A single tyrosine, on a loop of a DUF3263 domain-containing protein from Pseudomonadota, drew contacts from both chains of the starting antibody Fv. All structures and binding outcomes here were computed, and none was measured.

Target: MSSKEVNNARKQAHQADAELNLHLEIFGDGLAKERGWKYLLGIDAIRYYLMQKHHWTPAQLRAMSYEDLRFAMTEEIQSSTAPRDAI

Starting Fv: VH: QVQLVQSGAEVKKPGASVKVSCKASGYDLEDYPMHWVRQAPGQGLEWMGYINALFESAKYNEKFRGKATMTSDTSASTAYMELSSLRSDDTAVYYCARDSFDGPGFKYWGQGTTVTVSS VL: DIVMTQSPSTLSASVGDRVTITCKASQDIYDKLAWYQQKPGKAPKLLISDATSLQSGVPSRFSGSGSGTEFTLTISSLQPDDFATYFCQQDYGLPLTFGQGTKLEIK

Predicted starting complex, target first:
């Protein structure tokens, strides 16, 4: 595999990760709006929700990566995704 | 009684940095975000962002991304705002502020910290 | 960003006058508007939240009205203590934004 091919694959992977992280933040914003949380937005809305659900500490939630947080939210994301809204 | 007490005035040269502190008392710092607002001389108010001490995370007005860094130390009940690569147009009064108890707006403000950037 | 436009920028008035300051939002912010008074060398003081709700300790000559995109702060009978700059602020969306201010001067 050439260096060009390796770097192109890296770029596409970084772009895909950024899109997934943005989607999670948007989901968190929707959760915050639904719950009436004024300043627990984006990823903090996700953290606060999980803190309430699982009784994890703020420190544990800060240490979780976006990937970890997305995995912990799997059922919520799947149950809230309507194919009509994703398009 | 809710009270926000900021660090004292600073005089800096261009290219330096400054860190302003805001000590909160009368409530737990983790319960409310701490906002930062600037006011250049003779100018209006400009929202810079907030720090959420509960998760130690900040949300910035995009205008100040890369210029301002907001942090907190819950054990000291203190929020911080650091300005980097200071320029003369960063000369302003910087306020910390917390939400009103009953609705939109900020009922509690620090006394302000004057940052002067001159050569 | 939600732009808040105040008018007038400067207002000269006499003690006893009724004064009106207008704030326009670039989009619907419902009632998520605050009004502040600021005197030289001091932090802003919250006067009104939710467009119309007078804060405790604020004189009853201050009132707010409006919803949606247009809001008004009224001082029914101007007092010497009311010399200040007044700001509106939307609290509907991030970034939070302020109007440019209205400086109220005695004639």
């Amino acid at each position: 595999m050439s260096s060009k091919e390796v770097n192109n694959a890296r770029k596409q992977a970084h772009q895909a990760d950024a899109e997934l992280n943005l989607h999670l933040e948007i989901f968190g914003d929707g959760l915050a709006k639904e719950r009436g949380w004024k300043y627990l937005l984006g990823i903090d809305a996700i953290r606060y929700y999980l803190m309430q659900k699982h009784h994890w500490t703020p420190a544990q939630l800060r240490a979780m990566s976006y990937e970890d947080l997305r995995f912990a939210m799997t059922e919520e994301i799947q149950s809230s995704t309507a194919p009509r809204d994703a398009i | 009684q809710v009270q926000l007490v900021q660090s004292g005035a600073e005089v800096k040269k261009p290219g330096a940095s400054v860190k302003v502190s805001c000590k909160a008392s009368g409530y737990d710092l983790e319960d409310y975000p701490m906002h930062w607002v600037r006011q250049a001389p003779g100018q209006g108010l400009e929202w810079m962002g907030y720090i959420n001490a509960l998760f130690e995370s900040a949300k910035y007005n995009e205008k100040f991304r890369g210029k301002a860094t907001m942090t907190s130390d819950t054990s000291a009940s203190t929020a911080y705002m650091e300005l980097s690569s200071l320029r003369s147009d960063d000369t302003a009064v910087y306020y910390c502020a917390r939400d009103s108890f009953d609705g939109p707006g900020f009922k509690y403000w620090g006394q302000g910290t004057t940052v002067t950037v001159s050569s | 960003d939600i732009v808040m436009t105040q008018s007038p920028s400067t207002l000269s008035a006499s003690v006893g006058d009724r004064v009106t300051i207008t704030c326009k939002a670039s989009q619907d912010i419902y009632d998520k508007l605050a009004w502040y008074q600021q005197k030289p060398g001091k932090a802003p003081k919250l006067l009104i939240s939710d467009a119309t709700s007078l804060q405790s300790g604020v004189p009853s000559r201050f009132s707010g009205s409006g919803s949606g995109t247009e809001f008004t702060l009224t001082i029914s009978s101007l007092q010497p203590d009311d010399f200040a700059t007044y700001f509106c602020q939307q609290d509907y969306g991030l970034p939070l934004t302020f109007g440019q201010g209205t400086k109220l001067e005695i004639k």

Numbering runs sequentially along each chain, without an antibody scheme. That tyrosine, target Tyr39, lay against heavy Pro33, His35, Tyr50 and Asp99, while light Asp91 paired with target Lys38 next door. CDR-H2 extended over a helical surface that included target Asp44, Tyr48 and Arg62.

## Heavy F101D

For heavy F101D, the predicted binding call was an improvement on the start. Neither phenylalanine nor aspartate kept up a target contact at this CDR-H3 position, so the contacts did not explain the gain. This variant became the running best.

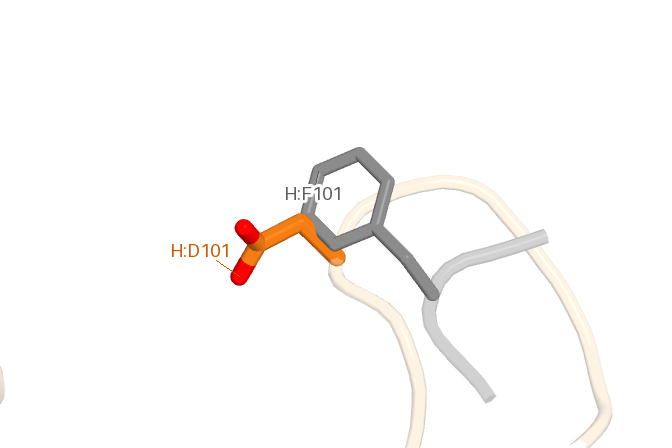
Heavy F101D, with no target residue near enough to draw; close-ups show the old side chain in gray, the new one in orange and target residues in blue. Dashes in these pictures mark polar contacts in a single prediction; some don't hold up in repeat predictions, and the text doesn't count them.

## Heavy H35I

Under heavy H35I, predicted affinity held about steady. The CDR-H1 histidine had rested against target Tyr39, which isoleucine only grazed. Meanwhile, heavy Asp99 gained a salt bridge to target Lys38 and a hydrogen bond to Tyr39 relative to the running best, perhaps offsetting the lost packing. The change was not kept.

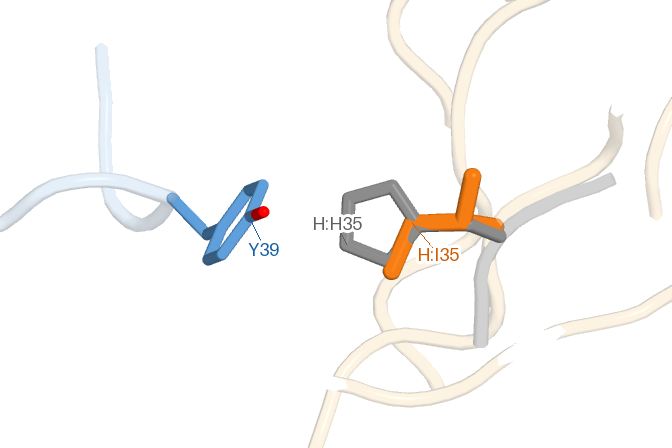
Heavy H35I beside target Tyr39.

## Light L94G

With light L94G built in, the Fv was modelled as a looser partner. This CDR-L3 leucine had only brushed target Tyr39 and Leu41, and glycine made no lasting contact. Heavy Asp99 gained a hydrogen bond to Tyr39, but apparently that could not make up for lost nonpolar cover or a floppier loop. Leucine stayed.

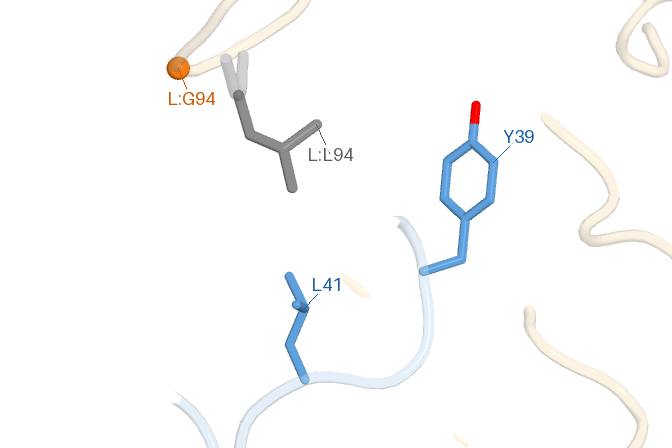
Light L94G with target Tyr39 and Leu41.

## Heavy F55D

The computed call on heavy F55D was far weaker binding than the running best. The CDR-H2 phenylalanine had nestled among target Leu40, Asp44, Arg47, Tyr48, Pro58, Leu61 and Arg62. With aspartate, the complex could not be placed reliably. A short, charged group probably left this largely nonpolar pocket unfilled, and the change was dropped.

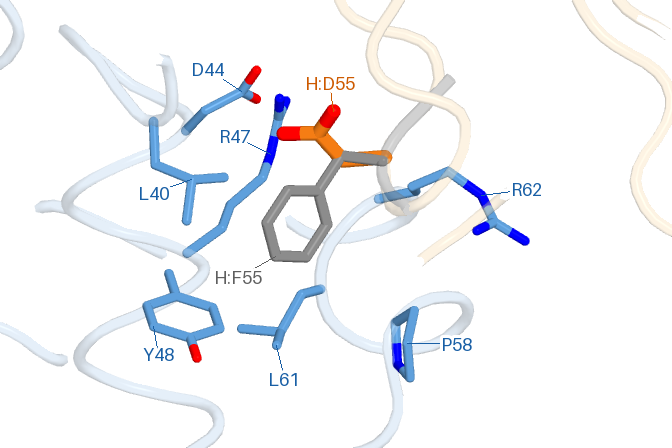
Heavy F55D laid onto the earlier pose, among target Leu40, Asp44, Arg47, Tyr48, Pro58, Leu61 and Arg62.

## Heavy E56H

Under heavy E56H, predicted affinity fell sharply. The CDR-H2 glutamate had lain against target Arg62 and formed a salt bridge with it, whereas the variant gave no trustworthy binding geometry. Histidine is mostly neutral, so losing the charge pair was the likely cause. Glutamate was retained.

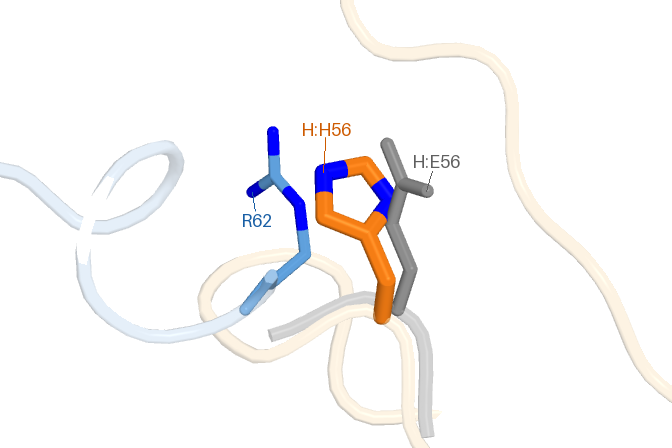
Heavy E56H overlaid on the earlier pose beside target Arg62.

## Light D91V

Engineering in light D91V made the Fv a much looser predicted partner. The CDR-L3 aspartate had formed a salt bridge with target Lys38, and with valine no convincing complex emerged. A branched hydrocarbon offers nothing to a lysine's charge, which plausibly accounted for the loss. Aspartate stayed.

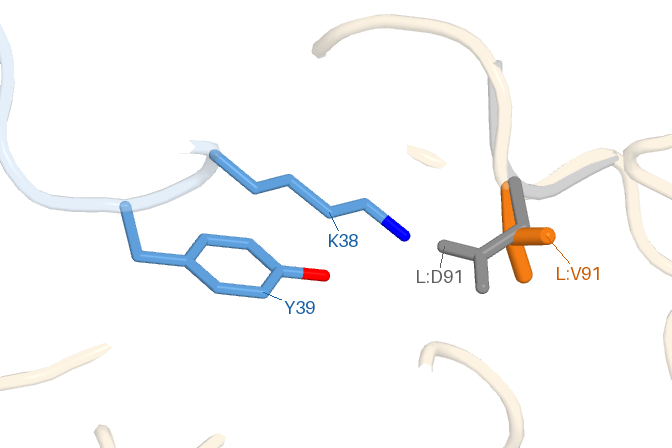
Light D91V superimposed on the earlier pose, with target Lys38 and Tyr39.

## Heavy F55M

For heavy F55M, predicted binding was greatly weakened relative to the running best. Phenylalanine's broad packing, from target Leu40 to Tyr48 and Arg62, gave way to an uncertain placement. Since methionine fared badly as well as aspartate, hydrophobicity alone seemed insufficient, and the pocket probably favored a flat, rigid ring. The change was discarded.

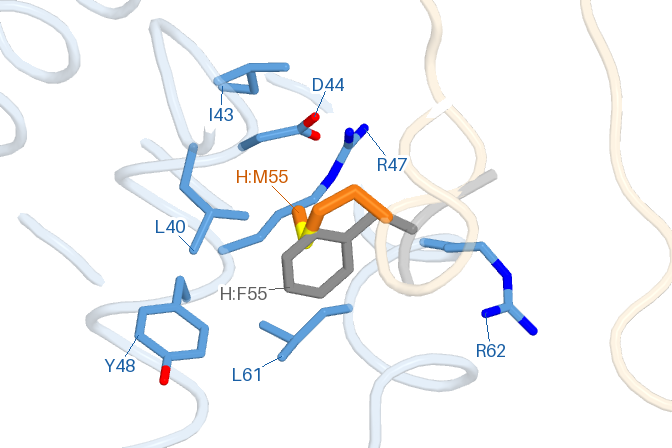
Heavy F55M laid onto the earlier pose, with target residues including Leu40, Ile43, Tyr48 and Arg62.

## Heavy P33F

Under heavy P33F, computed affinity dropped steeply. The compact CDR-H1 proline had sat against target Tyr39, and the variant had no dependable pose. Phenylalanine may have crowded the tyrosine, or the loop may have needed proline's backbone constraint. Proline was kept.

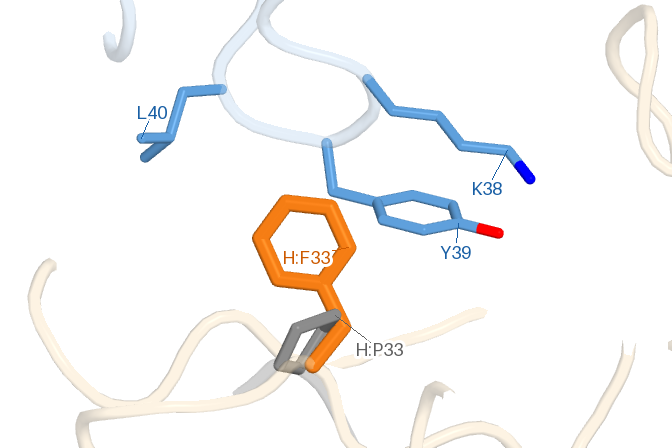
Heavy P33F overlaid on the earlier pose near target Lys38, Tyr39 and Leu40.

## Light D91N

With light D91N, the target was predicted to find the Fv a far looser partner. Asparagine has nearly the shape of aspartate but lacks the charge that had paired with target Lys38, and the binding mode became uncertain. Together with the valine result, this suggested that the charge itself mattered. The running best stood.

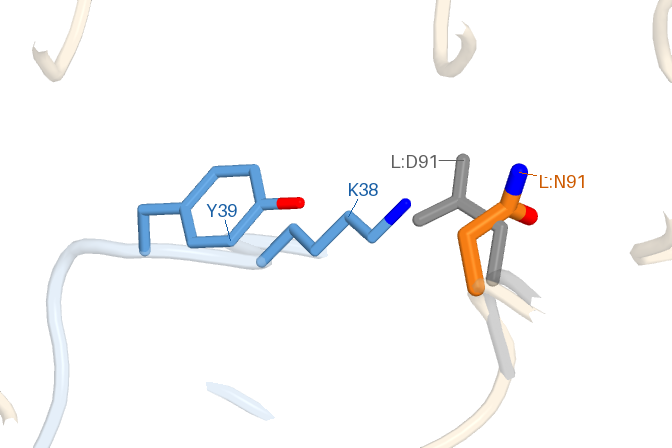
Light D91N placed on the earlier pose beside target Lys38 and Tyr39.

## Heavy K59Y

The prediction for heavy K59Y was improved binding over the running best. Lysine at this CDR-H2 position had made no consistent target contact, while tyrosine settled against target Leu41. The ring likely gave that leucine a broad nonpolar face to lean on. The change was carried forward with heavy F101D.

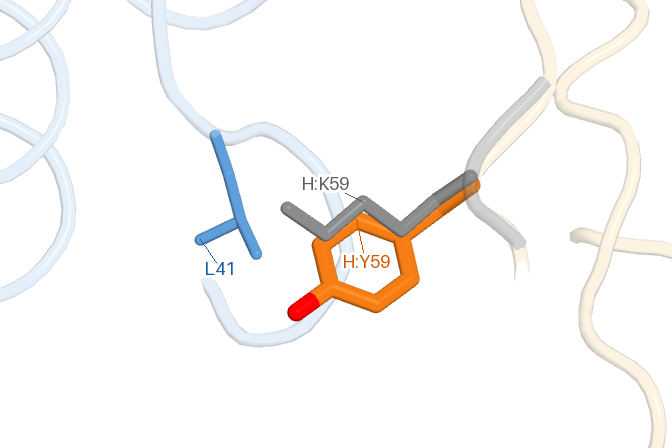
Heavy K59Y next to target Leu41.

## Light L96I

Under light L96I, expected affinity stayed about level. Leucine and isoleucine both just skimmed target Tyr39 from CDR-L3, so moving the branch point apparently mattered little to so marginal a contact. Leucine remained.

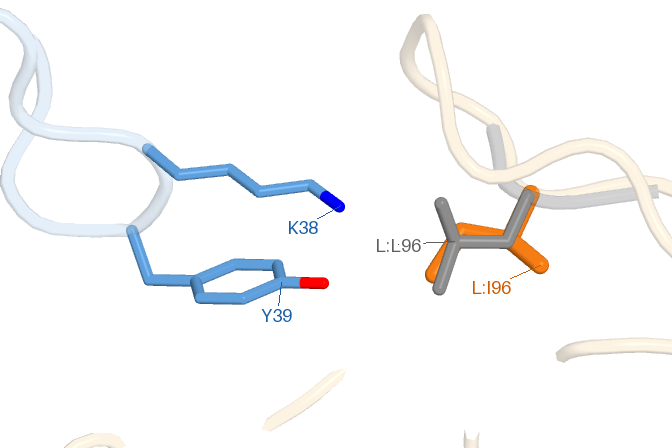
Light L96I with target Lys38 and Tyr39.

## Heavy P33Y

Introducing heavy P33Y gave a much looser partner in the prediction. Proline had packed against target Tyr39, but the variant could not be positioned with confidence. Both aromatic replacements had now fared badly, consistent with limited room or a need for proline's rigidity. The change was set aside.

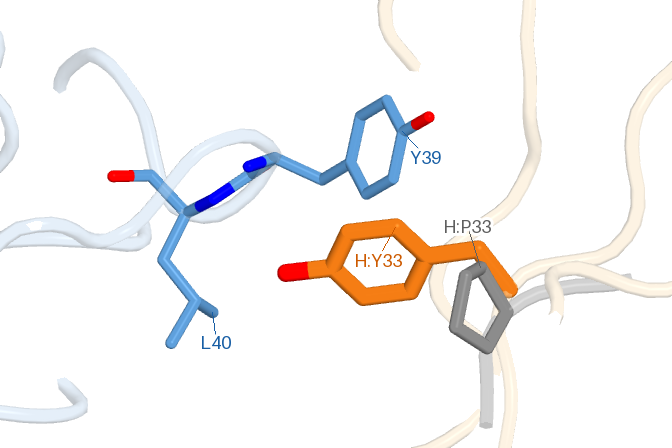
Heavy P33Y near target Tyr39 and Leu40.

## Heavy S57N

For heavy S57N, the computed call was much weaker binding than the running best. The CDR-H2 serine had hydrogen-bonded to target Asp44, and the variant yielded no reliable arrangement. Asparagine can also donate hydrogen bonds, but its larger amide may not have fitted where the hydroxyl did. Serine stayed.

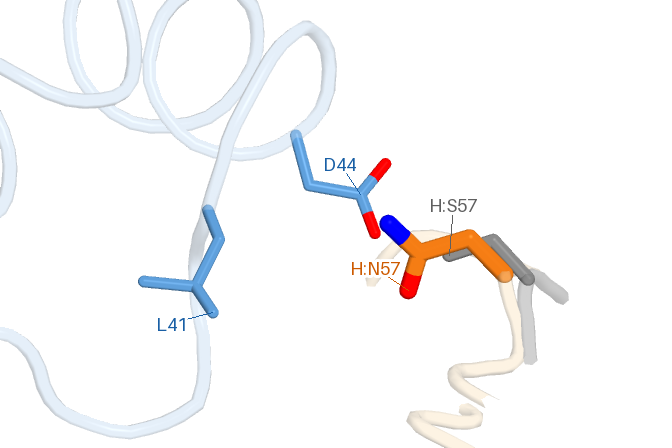
Heavy S57N laid onto the earlier pose, with target Leu41 and Asp44.

## Heavy L54F

Under heavy L54F, modelled affinity went far down. This CDR-H2 leucine had contacted target Tyr48 and Pro58, with its backbone hydrogen-bonded to target Arg62. Phenylalanine left the pose in doubt, possibly because a bulkier, stiffer side chain kept the loop from seating. Leucine was retained.

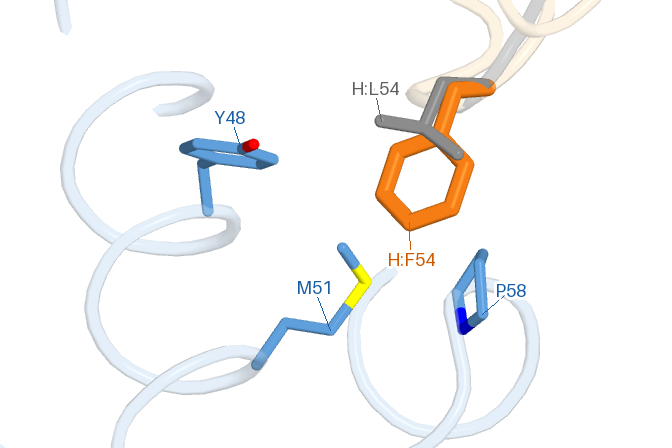
Heavy L54F superimposed on the earlier pose by target Tyr48, Met51 and Pro58.

## Heavy S57G

With heavy S57G in place, the Fv was expected to be a far looser partner. Glycine removed the hydroxyl available to target Asp44, and no well-defined complex resulted. With both a larger and a smaller residue disfavored, a short hydrogen-bond donor looked like the requirement, though extra flexibility could also have hurt here. The change was dropped.

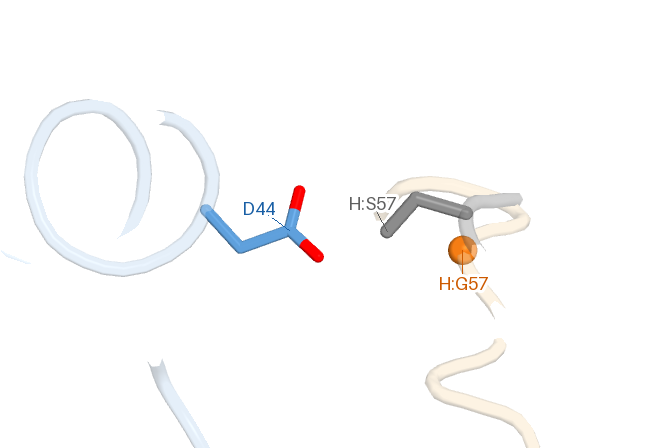
Heavy S57G beside target Asp44.

## Heavy N52L

For heavy N52L, predicted binding improved relative to the running best. The CDR-H2 asparagine had made only glancing contact with target Tyr39, Leu40 and Asp44, whereas leucine packed against Leu40 and Asp44. Heavy Tyr59 also gained hydrogen bonds to target Asp44 and the backbone of target Leu41. Better nonpolar filling may have helped both directly and by settling its neighbors. This became the running best.

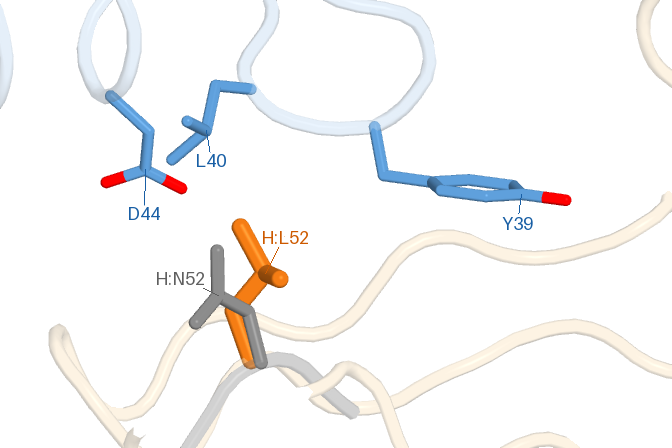
Heavy N52L with target Tyr39, Leu40 and Asp44.

## Heavy Y59E

Under heavy Y59E, predicted affinity fell a long way. Tyrosine had covered target Leu41 and hydrogen-bonded to its backbone and to target Asp44. Glutamate held no stable contact, and the pose shifted. Losing those interactions probably hurt, perhaps compounded by repulsion from Asp44. Tyrosine was kept.

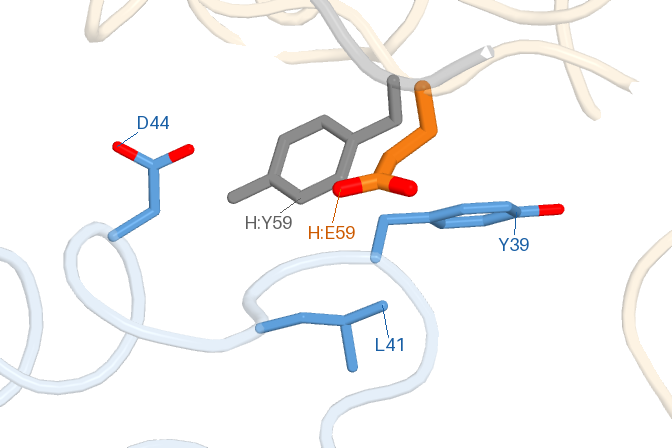
Heavy Y59E near target Tyr39, Leu41 and Asp44.

## What the predictions favored

The overall best carried heavy F101D+K59Y+N52L. Its predicted binding was far better than that of the start, with moderate confidence in the modelled interface.

Final Fv: VH: QVQLVQSGAEVKKPGASVKVSCKASGYDLEDYPMHWVRQAPGQGLEWMGYILALFESAYYNEKFRGKATMTSDTSASTAYMELSSLRSDDTAVYYCARDSDDGPGFKYWGQGTTVTVSS VL: DIVMTQSPSTLSASVGDRVTITCKASQDIYDKLAWYQQKPGKAPKLLISDATSLQSGVPSRFSGSGSGTEFTLTISSLQPDDFATYFCQQDYGLPLTFGQGTKLEIK

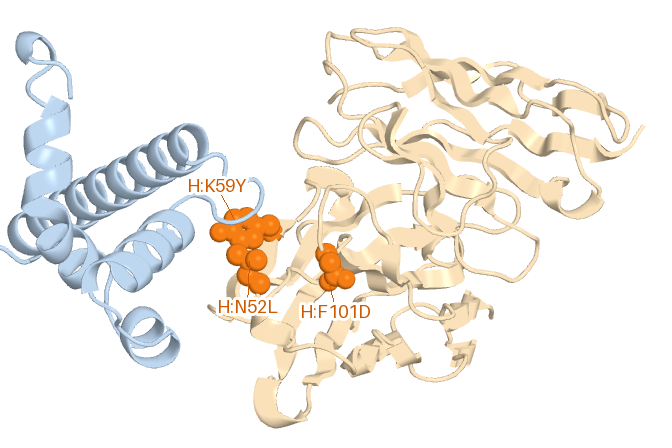
The whole final complex, with the target pale blue, the binder pale orange and side chains that differ from the start as orange spheres.

The predictions favored a closely fitted CDR-H2: phenylalanine at heavy 55 in the pocket, leucines at heavy 52 and 54 against target Leu40 and Tyr48 respectively, and tyrosine at heavy 59 over target Leu41. Target Asp44 was best served by the hydroxyls of heavy Ser57 and Tyr59. Two basic target residues called for acidic partners, with heavy Glu56 facing Arg62 and light Asp91 facing Lys38.

Around target Tyr39, the preferred design kept compact heavy Pro33 and light Leu94, along with heavy Tyr50, which was never varied. Heavy 35 and light 96 tolerated isoleucine, and aspartate was favored over phenylalanine at heavy 101 without a steady contact. The changes to avoid, by these predictions, were neutralizing heavy Glu56 or light Asp91, putting aromatic bulk at heavy 33 or 54, resizing heavy Ser57, trimming light Leu94 to glycine, and giving up the rings at heavy 55 or 59.